Engineer: The target is a nucleotidyltransferase domain-containing protein from Desulfurococcaceae: MLSRNFGKWLSRKLYVLKNWYNIASDVASILKKTIPNIEVYVFGSVIENKVSGASDVDILVVIPEDYDEFKTYLVLSKTLEDELGSTAYIIDLHVIHKSRLTMPPYKWWLKKSRRIL

The starting binder is a nanobody: QVQLVESGGGLVQAGGSLRLSCAASGRTSSIKIIGWFRQAPGKEREIVGAITWKDGITYYADSVRGRVTISRDYAQNTVYLQMNSLKPEDTAVYYCAALVRRGFRGVFEPEGYDYWGQGTQVTVSS

Here is the predicted structure of the unmutated complex.
């Protein structure tokens, strides 16, 4: 029972990680309906082809300066959970203002990222 | 399977400053949010502030806004609560708590958090 549930979850997670571009595109579509004028990037192990069972899909969302980063992080995280169910748990969401893109660690992550939106 | 240990509490005069520490161990990569709570005698636990584990984005309750700063030390898996301009009303047991699950319900409430430290007493004398 327990190992079967773990196996189903692991299979789902690996599918999402292998199909990260499609999943990130779906995420971007969902989030842009909630907050206007966002940028969306994917970075991390999926971009570097270093995926393991411990990996997540790292998604960076750049929001307008007039939106609070903390409250928006909560809203977007809830939105993803509502729309994607348990698949949202594979996504590691980062919500920041554009001014942070020129600062570490985002400055470094962007060099090895893919822009989705 | 996250353990949290608070330290740095003590007695301080009104107007003074104090820095509390919350050392995290165990499966710290699972942490999404660290919250700081306090419980004054005869009162319920209330949020002081919170920080997102990976990005360091902070929230502060209105009652402490402008007097409190939360930060994270990446090297030590430690979150800090710096409190300035302390008032007798800040006297309480201070707790750190970790939210590891994805359902971000009750982030501002104690019930939203999965793991808790034992607390550290802060006493502000007039």
């Amino acid at each position: 029972m327990l190992s079967r549930n773990f196996g189903k979850w692991l299979s789902r997670k690996l599918y999402v990680l292998k199909n990260w571009y499609n999943i990130a595109s779906d995420v971007a579509s969902i989030l842009k309906k909630t907050i206007p004028n966002i940028e969306v990037y994917v970075f991390g192990s999926v971009i570097e082809n270093k995926v393991s069972g411990a990996s997540d899909v790292d998604i960076l969302v750049v929001i307008p300066e007039d939106y609070d980063e903390f409250k928006t992080y909560l809203v977007l995280s809830k939105t993803l959970e509502d729309e994607l169910g348990s698949t949202a748990y594979i996504i590691d969401l980062h919500v920041i203002h554009k001014s942070r893109l020129t600062m570490p660690p985002y400055k470094w992550w962007l060099k090895k990222s893919r822009r989705i939106l | 399977q996250v353990q949290l240990v608070e330290s740095g509490g003590g007695l301080v005069q009104a107007g003074g400053s104090l820095r509390l520490s919350c050392a995290a161990s165990g499966r710290t990569s699972s942490i999404k949010i660290i919250g700081w709570f306090r419980q004054a005698p005869g009162k319920e636990r209330e949020i002081v502030g919170a920080i997102t584990w990976k990005d360091g984005i902070t929230y502060y309750a209105d009652s402490v806004r402008g007097r409190v700063t939360i930060s994270r030390d990446y090297a030590q898996n430690t979150v800090y609560l710096q409190m300035n301009s302390l008032k007798p009303e800040d006297t309480a047991v201070y707790y750190c708590a970790a939210l590891v699950r994805r359902g971000f319900r009750g982030v501002f409430e104690p019930e939203g958090y999965d793991y808790w430290g034992q607390g550290t007493q802060v006493t502000v004398s007039s």

With each chain numbered sequentially, how does it sit?

Analyst: Every structure and binding change here is a computed prediction, not a measurement. The binder's CDR2 and CDR3 loops meet over a hydrophobic patch on a target helix. Binder Ala50, Thr52, Ile57, Tyr59, Val107 and Phe108 surround target Phe70, while binder Phe104 lies against target Tyr73 and Ser77. CDR2 also reaches a more polar target strand carrying Asp92 and His94.

Engineer: What does Asp55 to Val do in CDR2?

Analyst: It is expected to hurt badly. Aspartate rests against target His94 and hydrogen-bonds to it and target Tyr106, while its backbone bonds to target Arg100. Valine's side chain cannot form hydrogen bonds, and the design has no reliable pose.

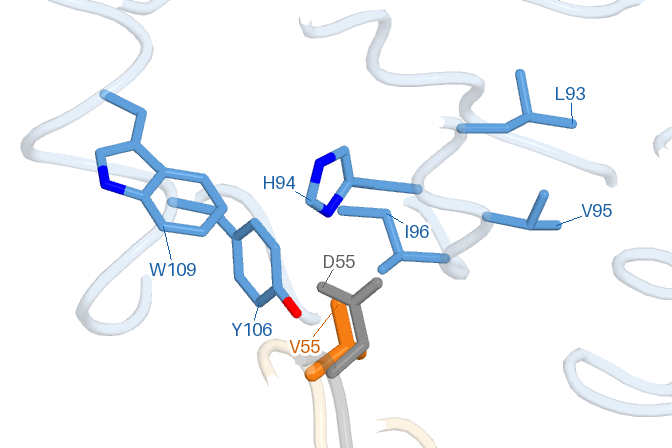
Asp55 to Val, with the old side chain gray, the new one orange, and target residues including His94 and Tyr106 blue. Throughout, dashed lines are the polar contacts of just the one model drawn; the text goes by what most predictions agree on, which may be fewer bonds.

Engineer: And Asp55 to Tyr?

Analyst: That should also hurt greatly. Tyrosine can hydrogen-bond, but its hydroxyl may reach too far to replace aspartate's bonds. The binder's placement is too uncertain to tell.

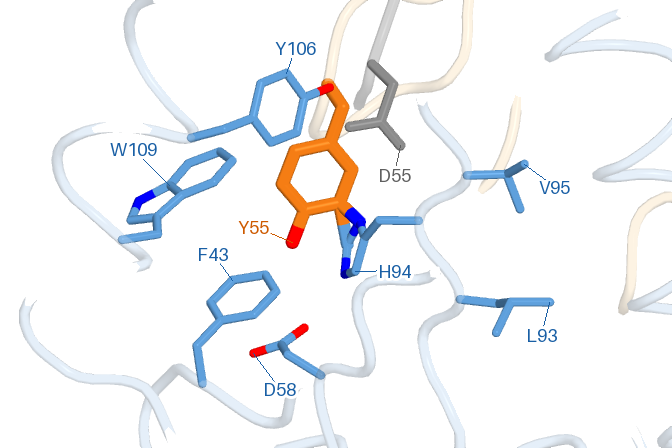
Asp55 to Tyr near target His94, Tyr106 and Trp109.

Engineer: What about Asp55 to Leu?

Analyst: A large loss is expected, with no dependable pose. Leucine resembles aspartate in shape but is nonpolar, which suggests that polarity matters beside target His94.

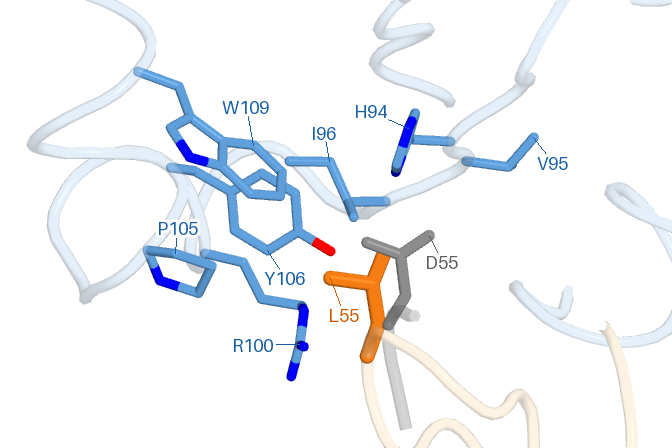
Asp55 to Leu near target His94, Arg100 and Tyr106.

Engineer: How does Asp55 to Glu fare?

Analyst: It is predicted to hurt severely, and the new contacts are unresolved. Glutamate keeps the charge and adds one methylene, so negative charge alone seems insufficient; reach probably matters too.

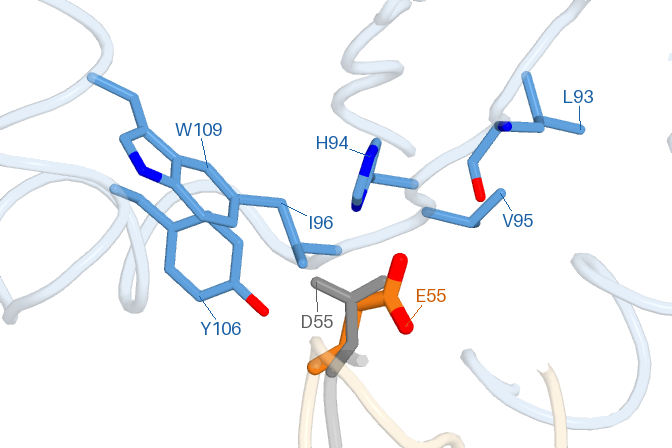
Asp55 to Glu near target His94, Val95 and Tyr106.

Engineer: In CDR1, what follows from Ile33 to Met?

Analyst: Predicted binding suffers greatly. Isoleucine only grazes target Tyr73 and Leu74, and the methionine design cannot be placed confidently. Such light contacts do not explain the loss.

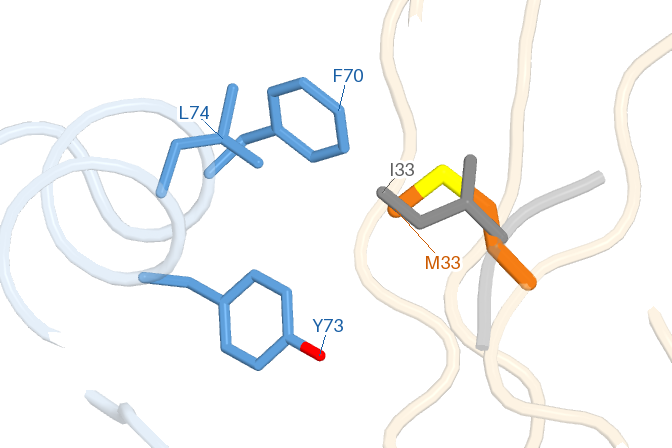
Ile33 to Met beside target Phe70, Tyr73 and Leu74.

Engineer: What does Asp55 to Lys do?

Analyst: It is expected to hurt sharply, leaving no trustworthy pose. A long, positive side chain may fit poorly where aspartate bonds to target His94 and Tyr106, near the target's positive Arg100.

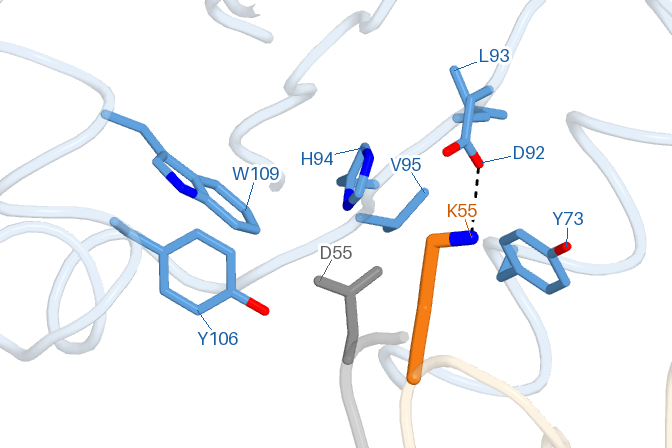
Asp55 to Lys near target Asp92, His94 and Tyr106.

Engineer: And Tyr59 to Pro, in CDR2?

Analyst: This should hurt a great deal. Tyrosine lies against target Phe70; with proline, the binding arrangement is unclear. Losing the aromatic ring and constraining the backbone could both contribute.

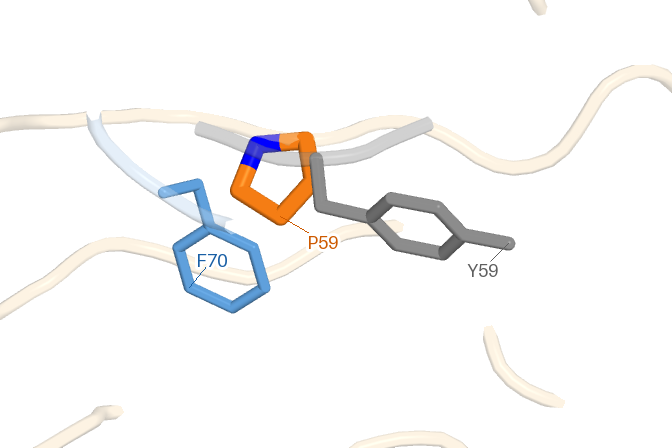
Tyr59 to Pro beside target Phe70.

Engineer: What about Asp55 to Ser?

Analyst: It is expected to help, and this design replaces the start as the incumbent. Serine keeps a hydrogen bond to target His94, and its backbone now bonds to target Tyr106. Neighboring binder Lys54 stops packing against target Asp92 but gains a salt bridge to target Asp58 and contact with target Trp109. A short, polar side chain appears to suit position 55, with no charge required.

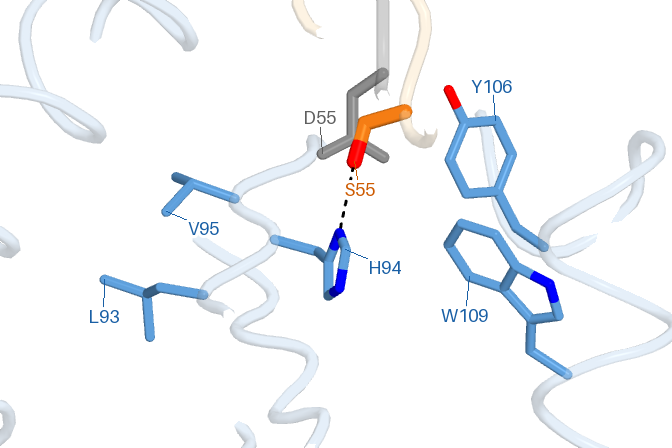
Asp55 to Ser near target His94, Tyr106 and Trp109.

Engineer: On that incumbent, how does Lys54 to Tyr fare?

Analyst: A steep drop in binding is predicted. Lysine pairs with target Asp58 and leans on target His94 and Trp109. Tyrosine gives no settled pose, plausibly because it cannot supply that salt bridge.

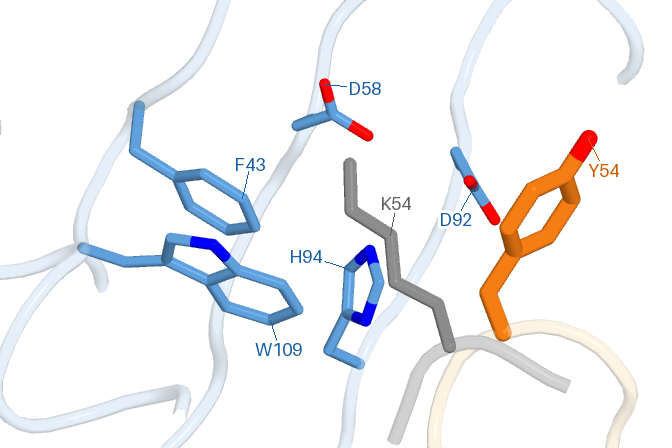
Lys54 to Tyr near target Asp58, Asp92, His94 and Trp109.

Engineer: And Ser55 to Trp?

Analyst: It is expected to hurt heavily. The hydroxyl that bonds to target His94 gives way to a double ring, probably too bulky here, although no reliable pose shows this.

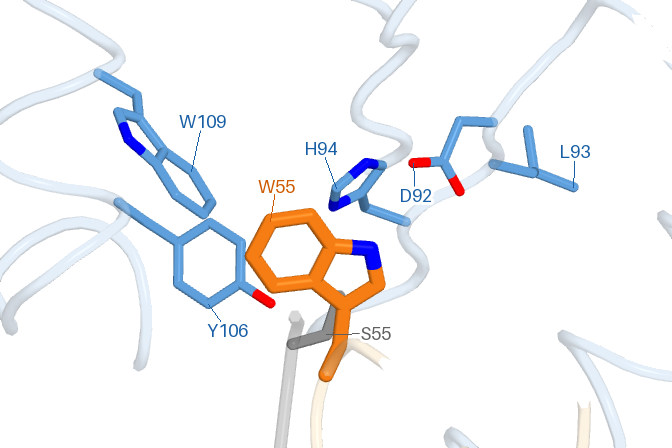
Ser55 to Trp near target His94, Tyr106 and Trp109.

Engineer: What does Lys32 to Asn do in CDR1?

Analyst: That substitution should hurt badly. Lysine forms salt bridges with target Asp56 and Asp92, whereas the shorter, neutral asparagine holds no lasting contact. Among other shifts, binder Arg102 loses its bond to the backbone of target Tyr89. The acidic patch seems to favor a positive partner.

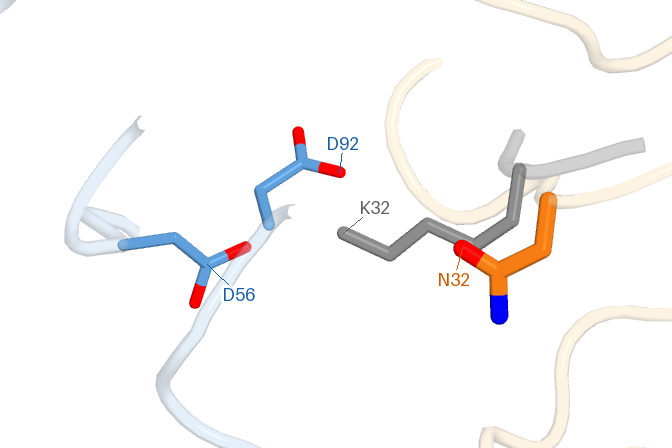
Lys32 to Asn beside target Asp56 and Asp92.

Engineer: How about Thr58 to Ala, in CDR2?

Analyst: It is predicted to help, so Ala58 joins Ser55 in the incumbent. Threonine and alanine both merely brush target Phe70, leaving the gain unexplained by contacts.

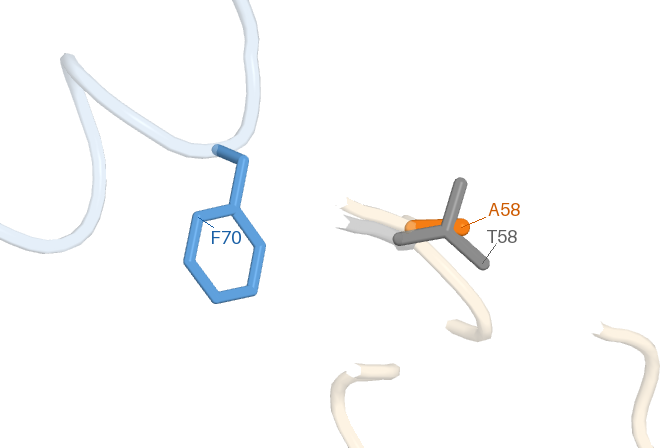
Thr58 to Ala beside target Phe70.

Engineer: And its neighbor, Ile57 to Ser?

Analyst: This is expected to help too, and Ser57 is carried forward. Isoleucine rests against target Glu69, Phe70 and Arg100. Serine still touches Glu69 and hydrogen-bonds to it, to Arg100 and to the backbone of target Val95. A small hydroxyl probably serves these polar groups better than a hydrocarbon does.

The surroundings shift as well. Binder Ile33 gains packing with target Phe70, and binder Ser55 with target His94. Binder Lys54 switches its salt bridge from target Asp58 to Asp92 and leaves target Trp109, while binder Lys32 loses its bridge to target Asp56.

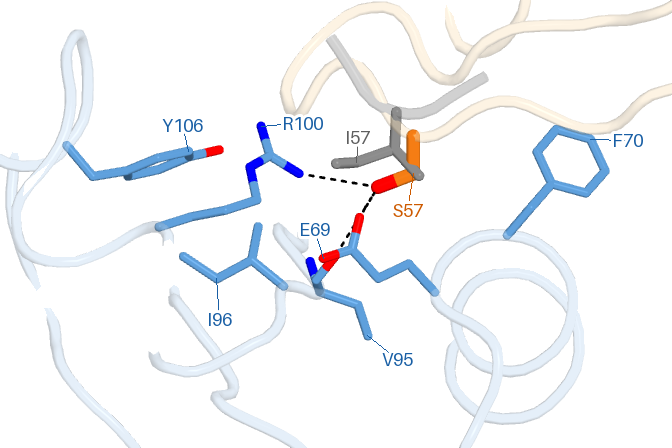
Ile57 to Ser near target Glu69, Phe70, Val95 and Arg100.

Engineer: In CDR3, what does Phe108 to Tyr do?

Analyst: Little change is expected, and the incumbent stays. Phenylalanine contacts target Phe70 and Leu74; tyrosine keeps only Phe70, and binder Arg102 loses its bond to target Tyr89. An aromatic ring against Phe70 may be enough here.

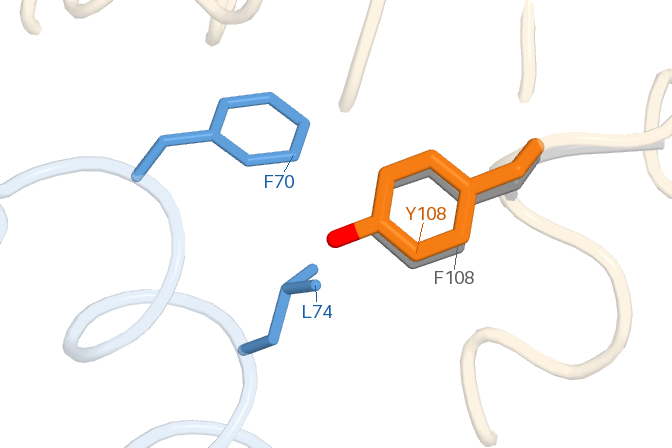
Phe108 to Tyr beside target Phe70 and Leu74.

Engineer: What about Ser55 to Tyr?

Analyst: It is predicted to hurt greatly. In the incumbent, serine touches target His94 and bonds through its backbone to target Arg100. Tyrosine keeps both and adds contact with target Tyr73. However, binder Ser57 loses its packing with target Glu69 and its bond to target Val95, and binder framework Tyr74 leaves target Pro105. The ring seems to gain a local contact by displacing others.

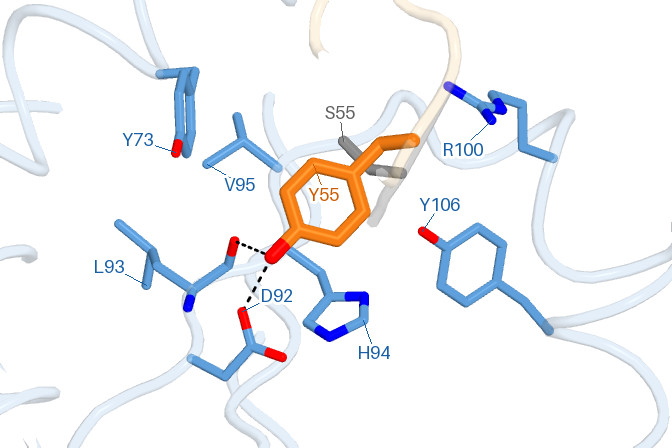
Ser55 to Tyr near target Tyr73, His94 and Arg100.

Engineer: And Ser57 to Trp?

Analyst: Expected binding falls sharply, and no convincing pose emerges. Tryptophan probably cannot fit where serine bonds to target Glu69, Val95 and Arg100.

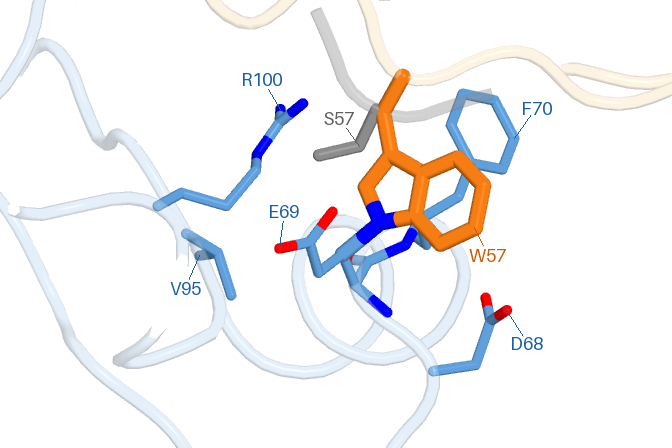
Ser57 to Trp near target Glu69, Val95 and Arg100.

Engineer: How does Arg102 to His fare in CDR3?

Analyst: It should make little difference, so arginine stays. Both residues lie against target Tyr89, but histidine lacks the hydrogen bond to its backbone, suggesting that this bond is dispensable.

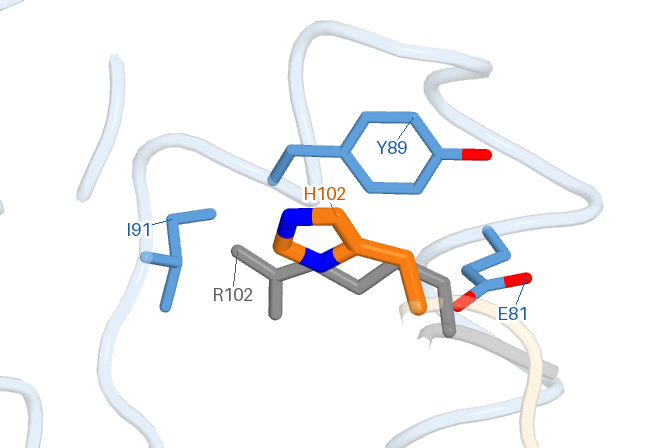
Arg102 to His near target Glu81, Tyr89 and Ile91.

Engineer: What does Thr52 to Gly do in CDR2?

Analyst: It is expected to hurt severely. Threonine nestles against target Phe70 and Tyr73, while glycine scarcely reaches Phe70. Some new packing appears nearby, but losses include binder Ser55's contact with target His94 and binder Ser57's bond to target Val95. Removing the side chain may leave a gap and loosen the loop.

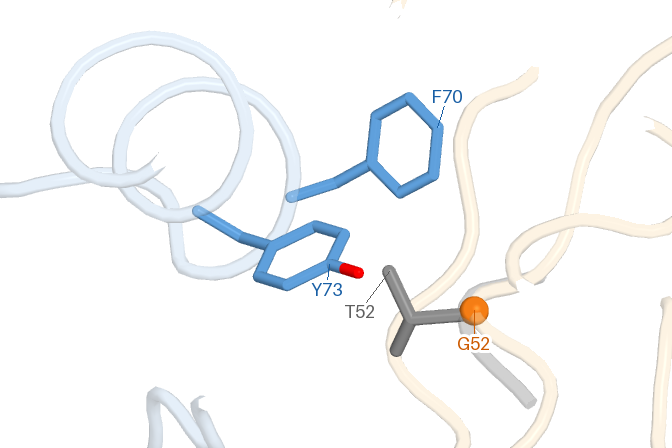
Thr52 to Gly beside target Phe70 and Tyr73.

Engineer: Which design is best overall?

Analyst: The one combining Asp55 to Ser, Thr58 to Ala and Ile57 to Ser. It is predicted to bind far better than the start, with a confidently modelled interface: QVQLVESGGGLVQAGGSLRLSCAASGRTSSIKIIGWFRQAPGKEREIVGAITWKSGSAYYADSVRGRVTISRDYAQNTVYLQMNSLKPEDTAVYYCAALVRRGFRGVFEPEGYDYWGQGTQVTVSS

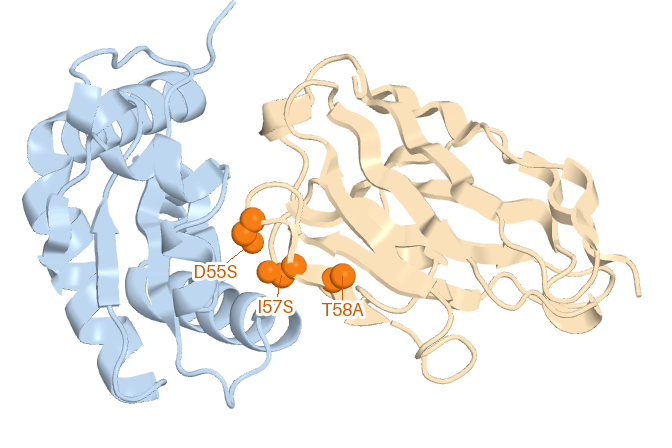
The whole final complex, with the target pale blue, the binder pale orange and the side chains that differ from the start as orange spheres.

Engineer: What does this target want from a binder?

Analyst: The predictions favor close packing over target Phe70, Tyr73 and Leu74, supplied by binder Ile33, Ala50, Thr52, Tyr59, Phe104, Val107 and Phe108. Beside that patch, they favor short, polar side chains at binder positions 55 and 57, facing target His94, Glu69 and Arg100; serine does best among those tried. They also favor binder Lys32 and Lys54 near the target's aspartates, and alanine at binder position 58, for reasons that remain unclear.

On the binder, His102 and Tyr108 are tolerated without gain. The predictions disfavor long, bulky or nonpolar side chains at 55, tryptophan at 57, methionine at 33, glycine at 52, proline at 59, and the neutral replacements tried for either lysine.